An arginine stands out among the glutamates along one helix of the target, the divalent-cation tolerance protein CutA from Sphingomonadaceae. Beside it lies a small nonpolar patch of alanine, valine and leucine.

Target sequence: MSDIALLQTTFGTAEEAEAVARVLVEEGLAACVNVMASCTSIFHWKDAVQTEVETPVLFKTSMARALALRDRLIELHSYDLPMIELWPAAATEDGARWIEETLAR

The binder is a nanobody with this starting sequence: QVQLQESGGGLVQPGGSLRLSCAASGSFSSINVVGWYRQVPGKERELVATIFPNGATYFADSARGRFTISRGNAKNTVYLQMNNLKPEDTAVYYCWSIAKGSPFGGTWGQGTQVTVSS

Predicted complex (target, then binder):
């Protein structure tokens, strides 16, 4: 098992999610991006519980590129305060190698 | 309510050029990310090009090197310049963007036909 980096965020629409994902792959910051089915987000905002439909996205990259990916994602995201989670994950050796080779292209 | 209107489509010979416009109207102060999509009958819409507010862009492989995307001075218009057009570029072209102040919804235009044939 070899460590890779995972980043997760949500977008307000699937169209924005795809647009951001494609830029981040083209720029060599993410090796793979999963644009997922929509979710219901429930959160507290301005003294009320709010409900919104969002599109979750998982980015897979190397540990070396994780912070650059995060910073670029912040620049592209349309939210004023996007929630972005970053953590290391153990991947198969073949999977981690594929990520490294993809990012080196 | 925001409405998007595409224009600039038409019939053109192979090797020709067209400039598509996507203009926002209604209660709208600025456009966020804008995507140009195209659809051939019987197929799903595919993303062709994107421009972000910070100037970042994306182009599909089929468009890279031949198309450019830019914002107009008025903040409410985006242009897709299509050069060296090929028959496989024939499609209905749609723009898509996020509504003012609400990233939880998107708006599609009604589309403009581009036909490339001799």
């Amino acid at each position: 098992m070899s460590d890779i980096a995972l980043l997760q965020t949500t977008f307000g629409t699937a169209e924005e999610a795809e647009a951001v994902a494609r830029v981040l792959v083209e720029e060599g910051l993410a090796a793979c991006v999963n644009v997922m089915a929509s979710c219901t987000s429930i959160f507290h905002w301005k003294d009320a519980v709010q409900t919104e439909v969002e599109t979750p996205v998982l980015f897979k990259t190397s540990m070396a590129r994780a912070l650059a990916l995060r910073d670029r994602l912040i620049e592209l995201h349309s939210y004023d305060l996007p929630m972005i989670e970053l953590w290391p994950a153990a991947a198969t050796e073949d999977g981690a190698r594929w990520i490294e080779e993809t990012l080196a292209r | 309510q925001v409405q998007l209107q595409e224009s600039g489509g038409g019939l053109v010979q192979p090797g020709g050029s067209l400039r598509l416009s996507c203009a926002a109207s209604g209660s709208f102060s600025s456009i966020n990310v804008v995507g140009w999509y195209r659809q051939v009958p019987g197929k799903e819409r595919e993303l062709v090009a994107t421009i972000f507010p910070n100037g970042a862009t994306y182009f599909a492989d089929s468009a890279r090197g031949r198309f450019t995307i830019s914002r107009g001075n008025a903040k409410n218009t985006v242009y897709l310049q299509m050069n060296n057009l090929k028959p496989e570029d024939t499609a209905v072209y749609y723009c898509w963007s996020i509504a003012k102040g609400s990233p939880f919804g998107g708006t599609w235009g009604q589309g403009t036909q581009v036909t490339v044939s001799s």

All structures are modeled and all effects on binding are predicted from them, with nothing measured. Residues are numbered sequentially along each chain, without an antibody numbering scheme. Each design is made from the best one so far, called the parent, and compared with it.

The first design carries Y58L in the binder's CDR2, where the tyrosine lies against target R22 and hydrogen bonds to it. The predicted outcome is a large loss of affinity. The variant has no reliable bound pose. Leucine lacks both the hydroxyl and the flat ring that suit an arginine, which may account for the loss.

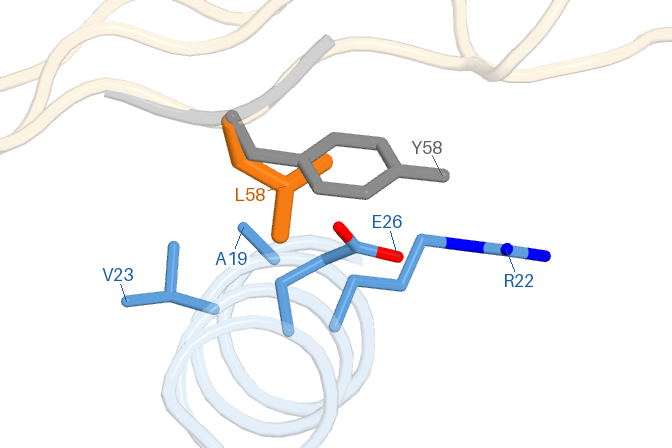
Y58L is overlaid on the parent's pose near target A19, R22, V23 and E26, with the old side chain gray, the new one orange and target residues blue. Only one of the repeated predictions is pictured each time, with dashes for its possible hydrogen bonds; the text goes by what most predictions agree on, which may be fewer bonds.

Y58W replaces the same partner of target R22, while S102R changes a CDR3 serine with no lasting target contact. Placed in the parent, the pair shifts predicted binding very unfavorably. The complex cannot be modeled with confidence, and this design alone does not show which edit is responsible.

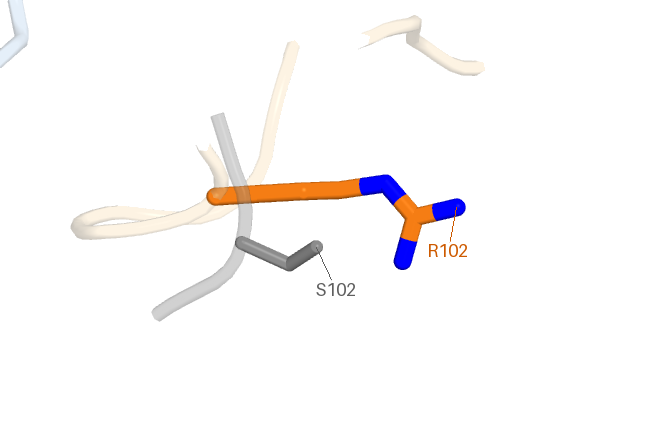
S102R is overlaid on the parent's pose, with no target residue near enough to draw.

Y58L is next combined with F104L, replacing both the ring against target R22 and a CDR3 ring that rests on target E52, E54 and Y79. The variant's predicted engagement with the target fades sharply, and no dependable pose emerges. Since Y58L alone does similar harm, the result says little about F104L.

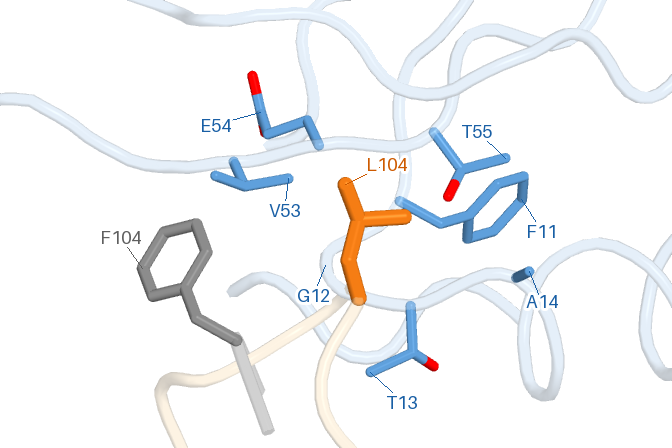
F104L is overlaid on the parent's pose near target G12, T13, V53 and E54.

N32S shortens a CDR1 residue that touches target S78, and F52L replaces the CDR2 ring covering target A19, V20, V23 and L76. For this pair, the predicted outcome is a large drop in affinity. The new contacts are uncertain. Poorer coverage of the nonpolar patch is a plausible cause, although the two edits are not separated here.

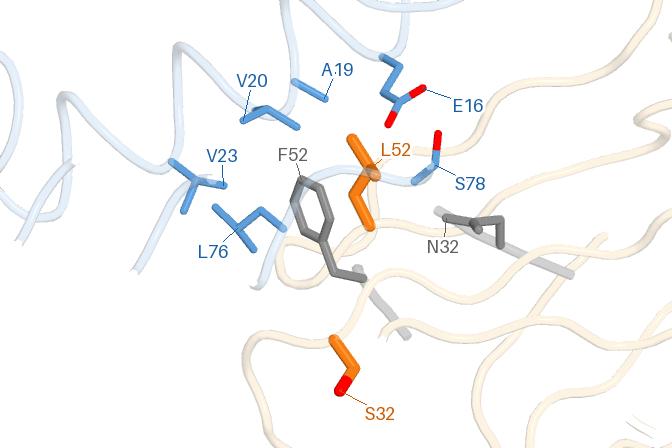
F52L and N32S are shown with target A19, V20, V23, L76 and S78.

F104W enlarges the CDR3 ring that meets target E52, E54 and Y79. In the parent, this edit leaves modeled binding about where it was, and it is not kept. The tryptophan rests on E52 and Y79 and hydrogen bonds to Y79, but no longer packs against E54. The gain and the loss may roughly cancel.

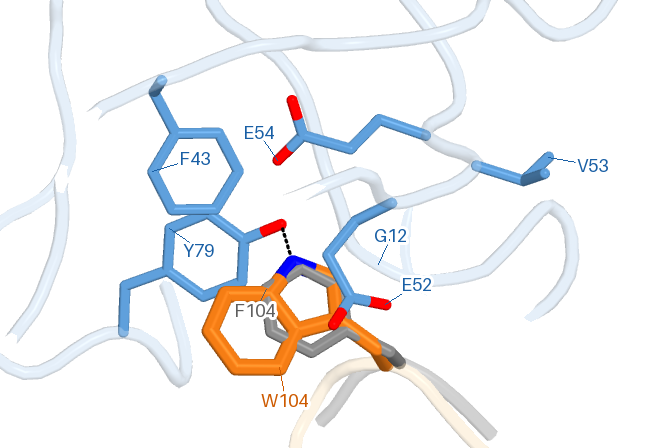
F104W is shown with target G12, F43, E52, V53, E54 and Y79.

W96Y and F104N alter two CDR3 aromatics, the first lying across target T13, E15 and E16 and the second against E52, E54 and Y79. Engagement is expected to weaken greatly, and the binder finds no well-defined position. Both replacements are smaller, so lost packing surface is a possible reason, but neither can be singled out.

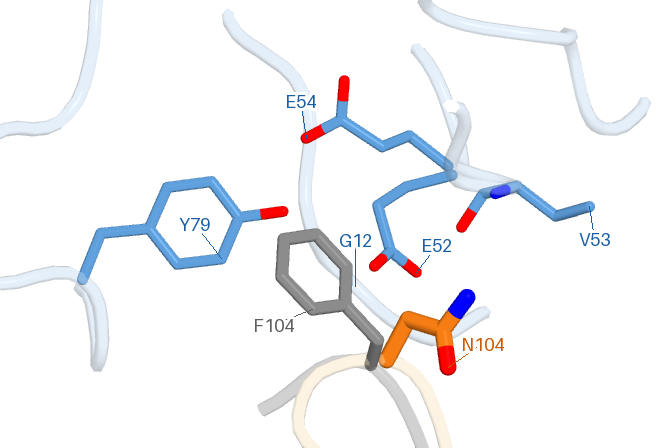
F104N is overlaid on the parent's pose near target E52, E54 and Y79.

S102R is now made alone, at the CDR3 serine that has no stable contact with the target. The predicted outcome is a large loss of affinity. There is no trustworthy pose, and the parent's contacts do not explain the result. This edit could by itself account for the earlier loss with Y58W and S102R together.

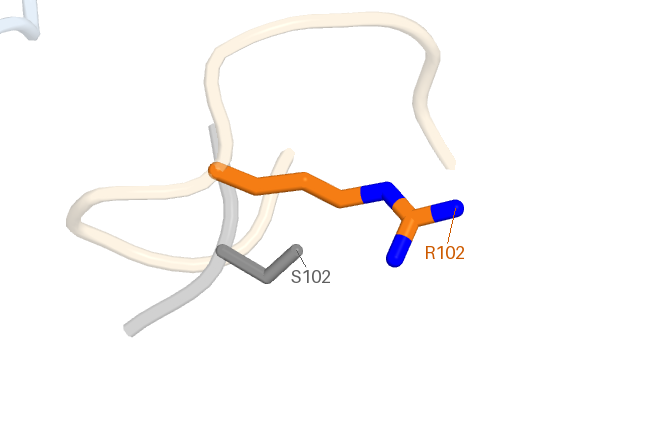
S102R is superimposed on the parent's pose, with no target residue in drawing range.

F52L is also made alone, removing the ring from target A19, V20, V23 and L76. Placed in the parent, it moves computed binding steeply downward and leaves the pose unresolved. Leucine is still nonpolar, so the patch appears to need the size or flat shape of phenylalanine as well as its hydrophobicity.

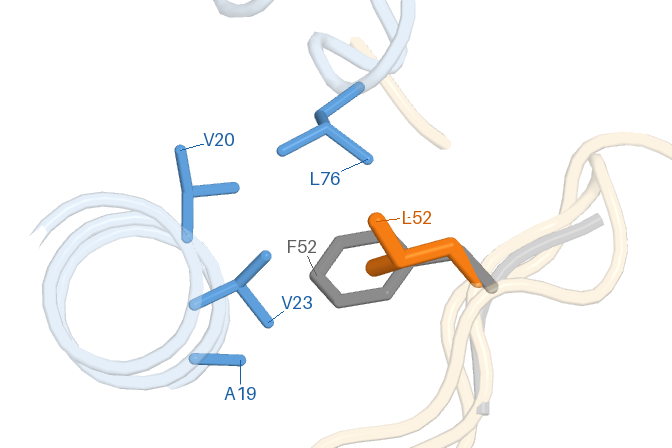
F52L is overlaid on the parent's pose near target A19, V20, V23 and L76.

Y58W is paired with I98L, changing the tyrosine on target R22 and a CDR3 isoleucine that only grazes target E16 and S78. The variant's predicted engagement intensifies, and it becomes the parent. W58 gives up the hydrogen bond to R22 but spreads across R22, V23 and E26, while L98 settles against E16. The broad indole probably suits the carbon-rich stems of these charged side chains, and leucine's different branching may improve its fit. Either edit, or both, could supply the gain.

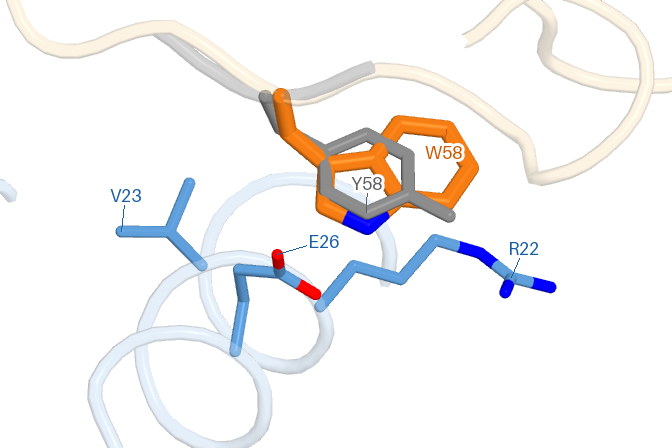
Y58W is shown with target R22, V23 and E26.

N32H changes the CDR1 asparagine, which in this parent only brushes target S78. The predicted outcome is a gain of affinity, and the edit is carried forward with W58 and L98. The histidine now packs against S78. Its ring likely fills the space beside this target loop better while remaining polar enough for the surroundings.

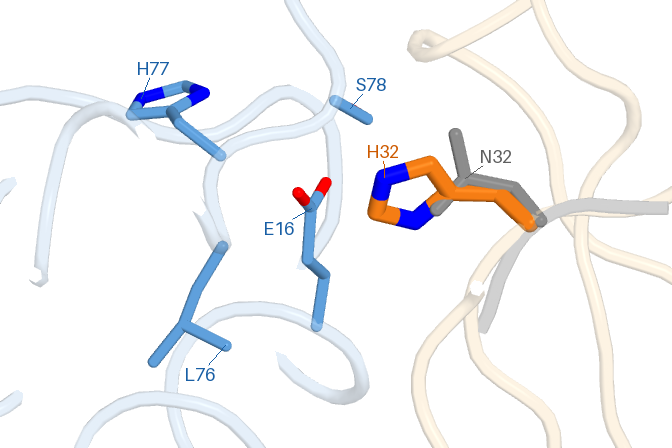
N32H is shown with target E16, L76, H77 and S78.

H32F replaces that histidine on target S78, and A56Y enlarges a CDR2 alanine in marginal contact with target V23, E27, R72 and L76. Together they shift predicted binding very unfavorably. F32 lies against H77 and S78, and Y56 against V23 and E27, so the contacts alone do not explain the loss. Position 32 may need polar atoms, or tyrosine may be too bulky at position 56.

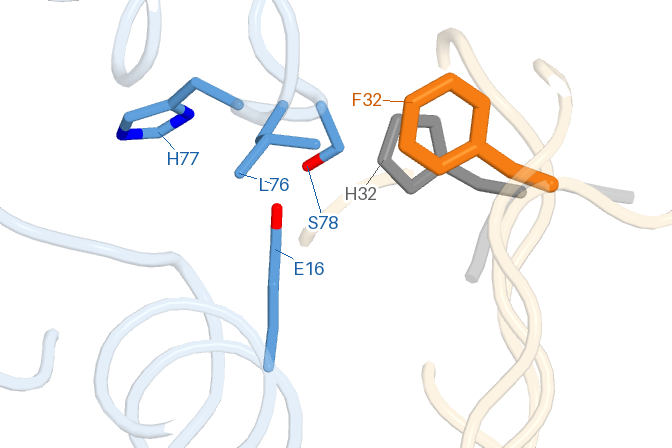
H32F is shown with target E16, L76, H77 and S78.

W96R and F104V replace the tryptophan on target T13, E15 and E16 and the phenylalanine that now meets target G12, E52, E54 and Y79. Modeled engagement fades markedly, and the binder shifts on the target. R96 scarcely reaches E15, and V104 holds no lasting contact. Binder V33 gains packing against E16, and W58 gains packing against V23 and a hydrogen bond to E26, but binder H32, L47 and P103 lose target S78, E18 and Y79, respectively. A positive charge near the glutamates apparently does not make up for removing the two rings.

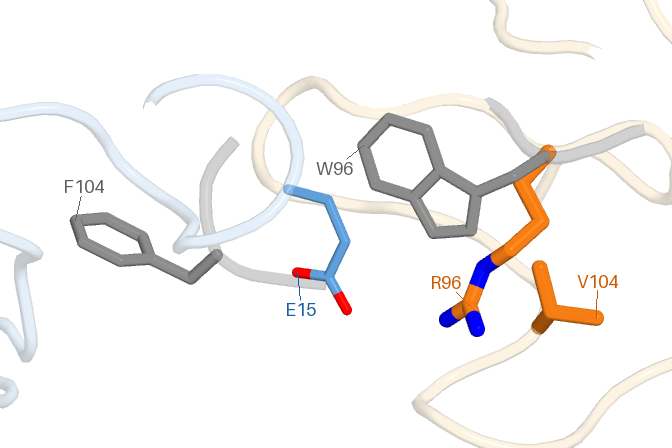
F104V and W96R are shown with target E15, with the parent overlaid on the new pose.

F52Y and F104Y each add a hydroxyl, one to the ring on target A19, V20, V23 and L76 and the other to the ring on G12, E52, E54 and Y79. The predicted outcome is a large fall in affinity, with no secure pose. Burying a hydroxyl in the nonpolar patch would be costly, which points to F52Y, though neither edit is tested alone.

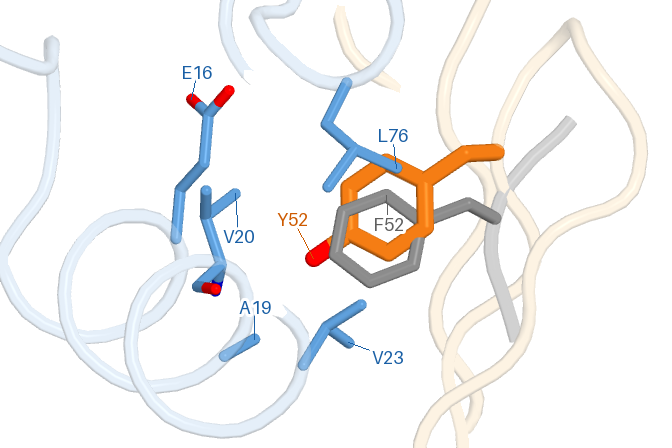
F52Y is shown with target E16, A19, V20, V23 and L76.

S102R is made in the current parent, where the serine again has no persistent target contact. The edit leaves predicted binding essentially unchanged and is not kept. The arginine finds no steady partner either. Its large cost in the starting design thus depends on the background, perhaps because the improved interface tolerates a change in CDR3 more readily.

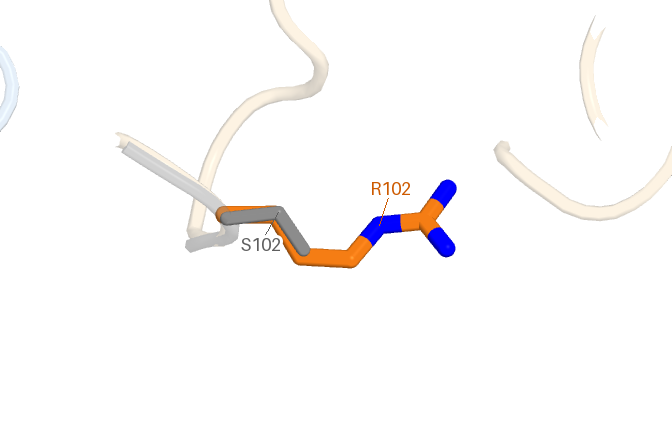
S102R is shown with no target residue close enough to include.

V33H changes a CDR1 valine that lightly touches target E16 and A19, and L98N changes the leucine against E16. The variant's engagement is predicted to fall off sharply. Its placement on the target is uncertain. Histidine may crowd the helix, or asparagine may give up useful nonpolar packing, and the pair does not distinguish these explanations.

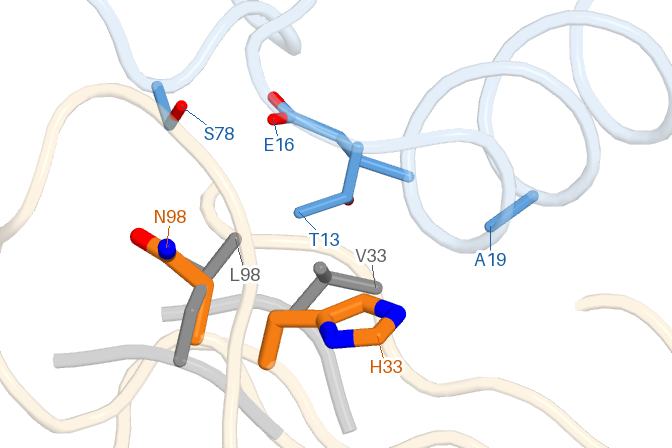
L98N and V33H are overlaid on the parent's pose near target T13, E16, A19 and S78.

V33P and G105P put prolines in place of the valine near target E16 and A19 and a CDR3 glycine that skims target T13. The predicted outcome is a large loss of affinity, and no convincing complex forms in the model. Because the old contacts are slight, the likelier cause is proline's restriction of the backbone in one or both loops.

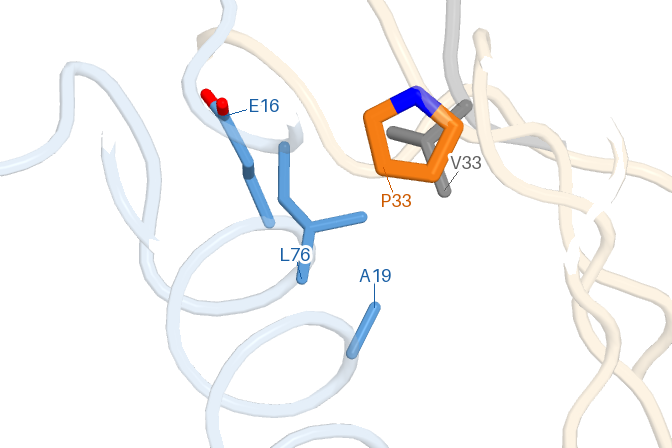
V33P is overlaid on the parent's pose near target E16, A19 and L76.

A56T changes the alanine just within reach of target V23, E27, R72 and L76, while F104S removes the ring from target G12, E52, E54 and Y79. Placed in the parent, the pair shifts predicted binding favorably, and both edits are kept. T56 packs against V23 and L76 and hydrogen bonds to R72, and binder W58 regains its packing against V23. S104 has no stable contact. Threonine's methyl and hydroxyl seem well matched to this boundary between nonpolar and charged surface, although its contribution is not isolated from that of F104S.

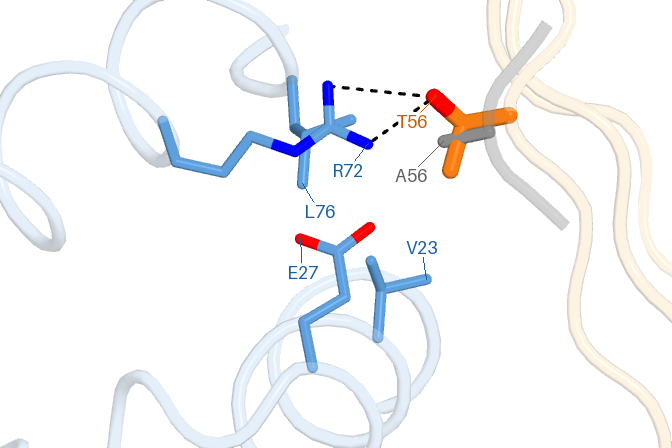
A56T is shown with target V23, E27, R72 and L76.

F52I substitutes a branched aliphatic side chain for the ring on target A19, V20, V23 and L76. The variant's computed engagement fades severely, no reliable pose is found, and the parent stands. As with leucine, a smaller nonpolar side chain probably cannot cover the patch as phenylalanine does.

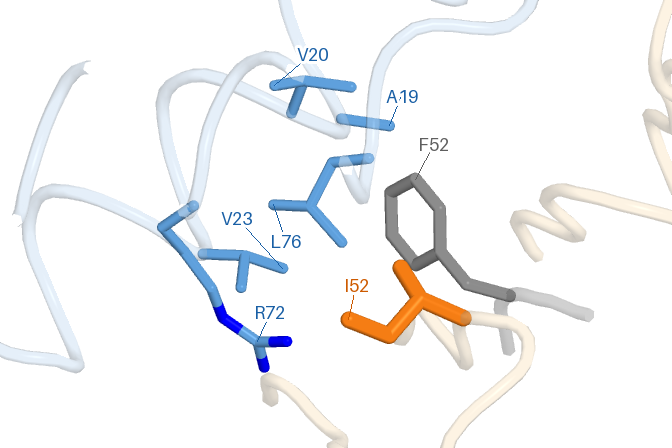
F52I is shown with target A19, V20, V23, R72 and L76.

The best design carries N32H, A56T, Y58W, I98L and F104S. It is predicted to bind far better than the starting nanobody, and its interface is modeled with confidence.

Final sequence: QVQLQESGGGLVQPGGSLRLSCAASGSFSSIHVVGWYRQVPGKERELVATIFPNGTTWFADSARGRFTISRGNAKNTVYLQMNNLKPEDTAVYYCWSLAKGSPSGGTWGQGTQVTVSS

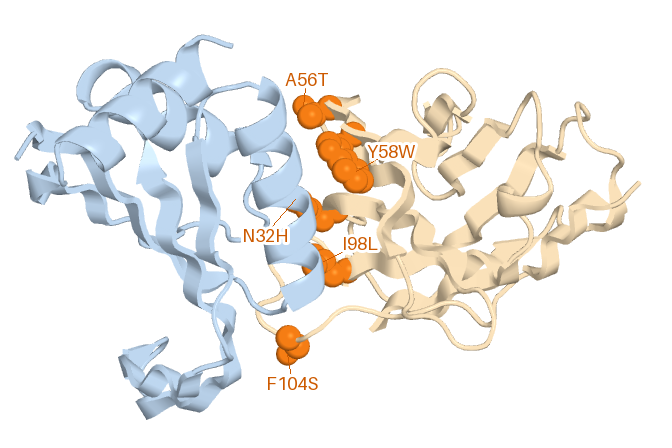
The final complex is shown with the target pale blue, the binder pale orange and the side chains that differ from the start as orange spheres.

The predictions favor a binder that covers the target's nonpolar patch of A19, V20, V23 and L76 with phenylalanine at position 52. Around it, they favor a broad aromatic at 58 to lie across target R22, V23 and E26, and a small, partly polar residue such as threonine at 56 to reach V23, L76 and R72. Leucine at 98 fits against target E16. The residues at 56, 58 and 98 each arrive in a paired edit, so their individual value is inferred. Histidine at 32 improves predicted binding on its own, and in the final model it rests on target S78 and hydrogen bonds to the backbone of L76.

The target's acidic residues are met mostly by packing. Binder W96 covers target T13, E15 and E16, and framework residues W108 and L47 lie against E15 and E18, respectively, while framework R64 forms a salt bridge with E26. These framework positions are untested by edits. The ring at binder position 104 is dispensable, at least alongside T56, and arginine at 102 is neutral at best.

The predictions disfavor leucine or isoleucine at 52 and leucine at 58. With less certainty, because the evidence comes from paired edits, they also disfavor a hydroxyl on the ring at 52, replacement of W96, phenylalanine at 32 with tyrosine at 56, histidine at 33 with asparagine at 98, and prolines at 33 and 105.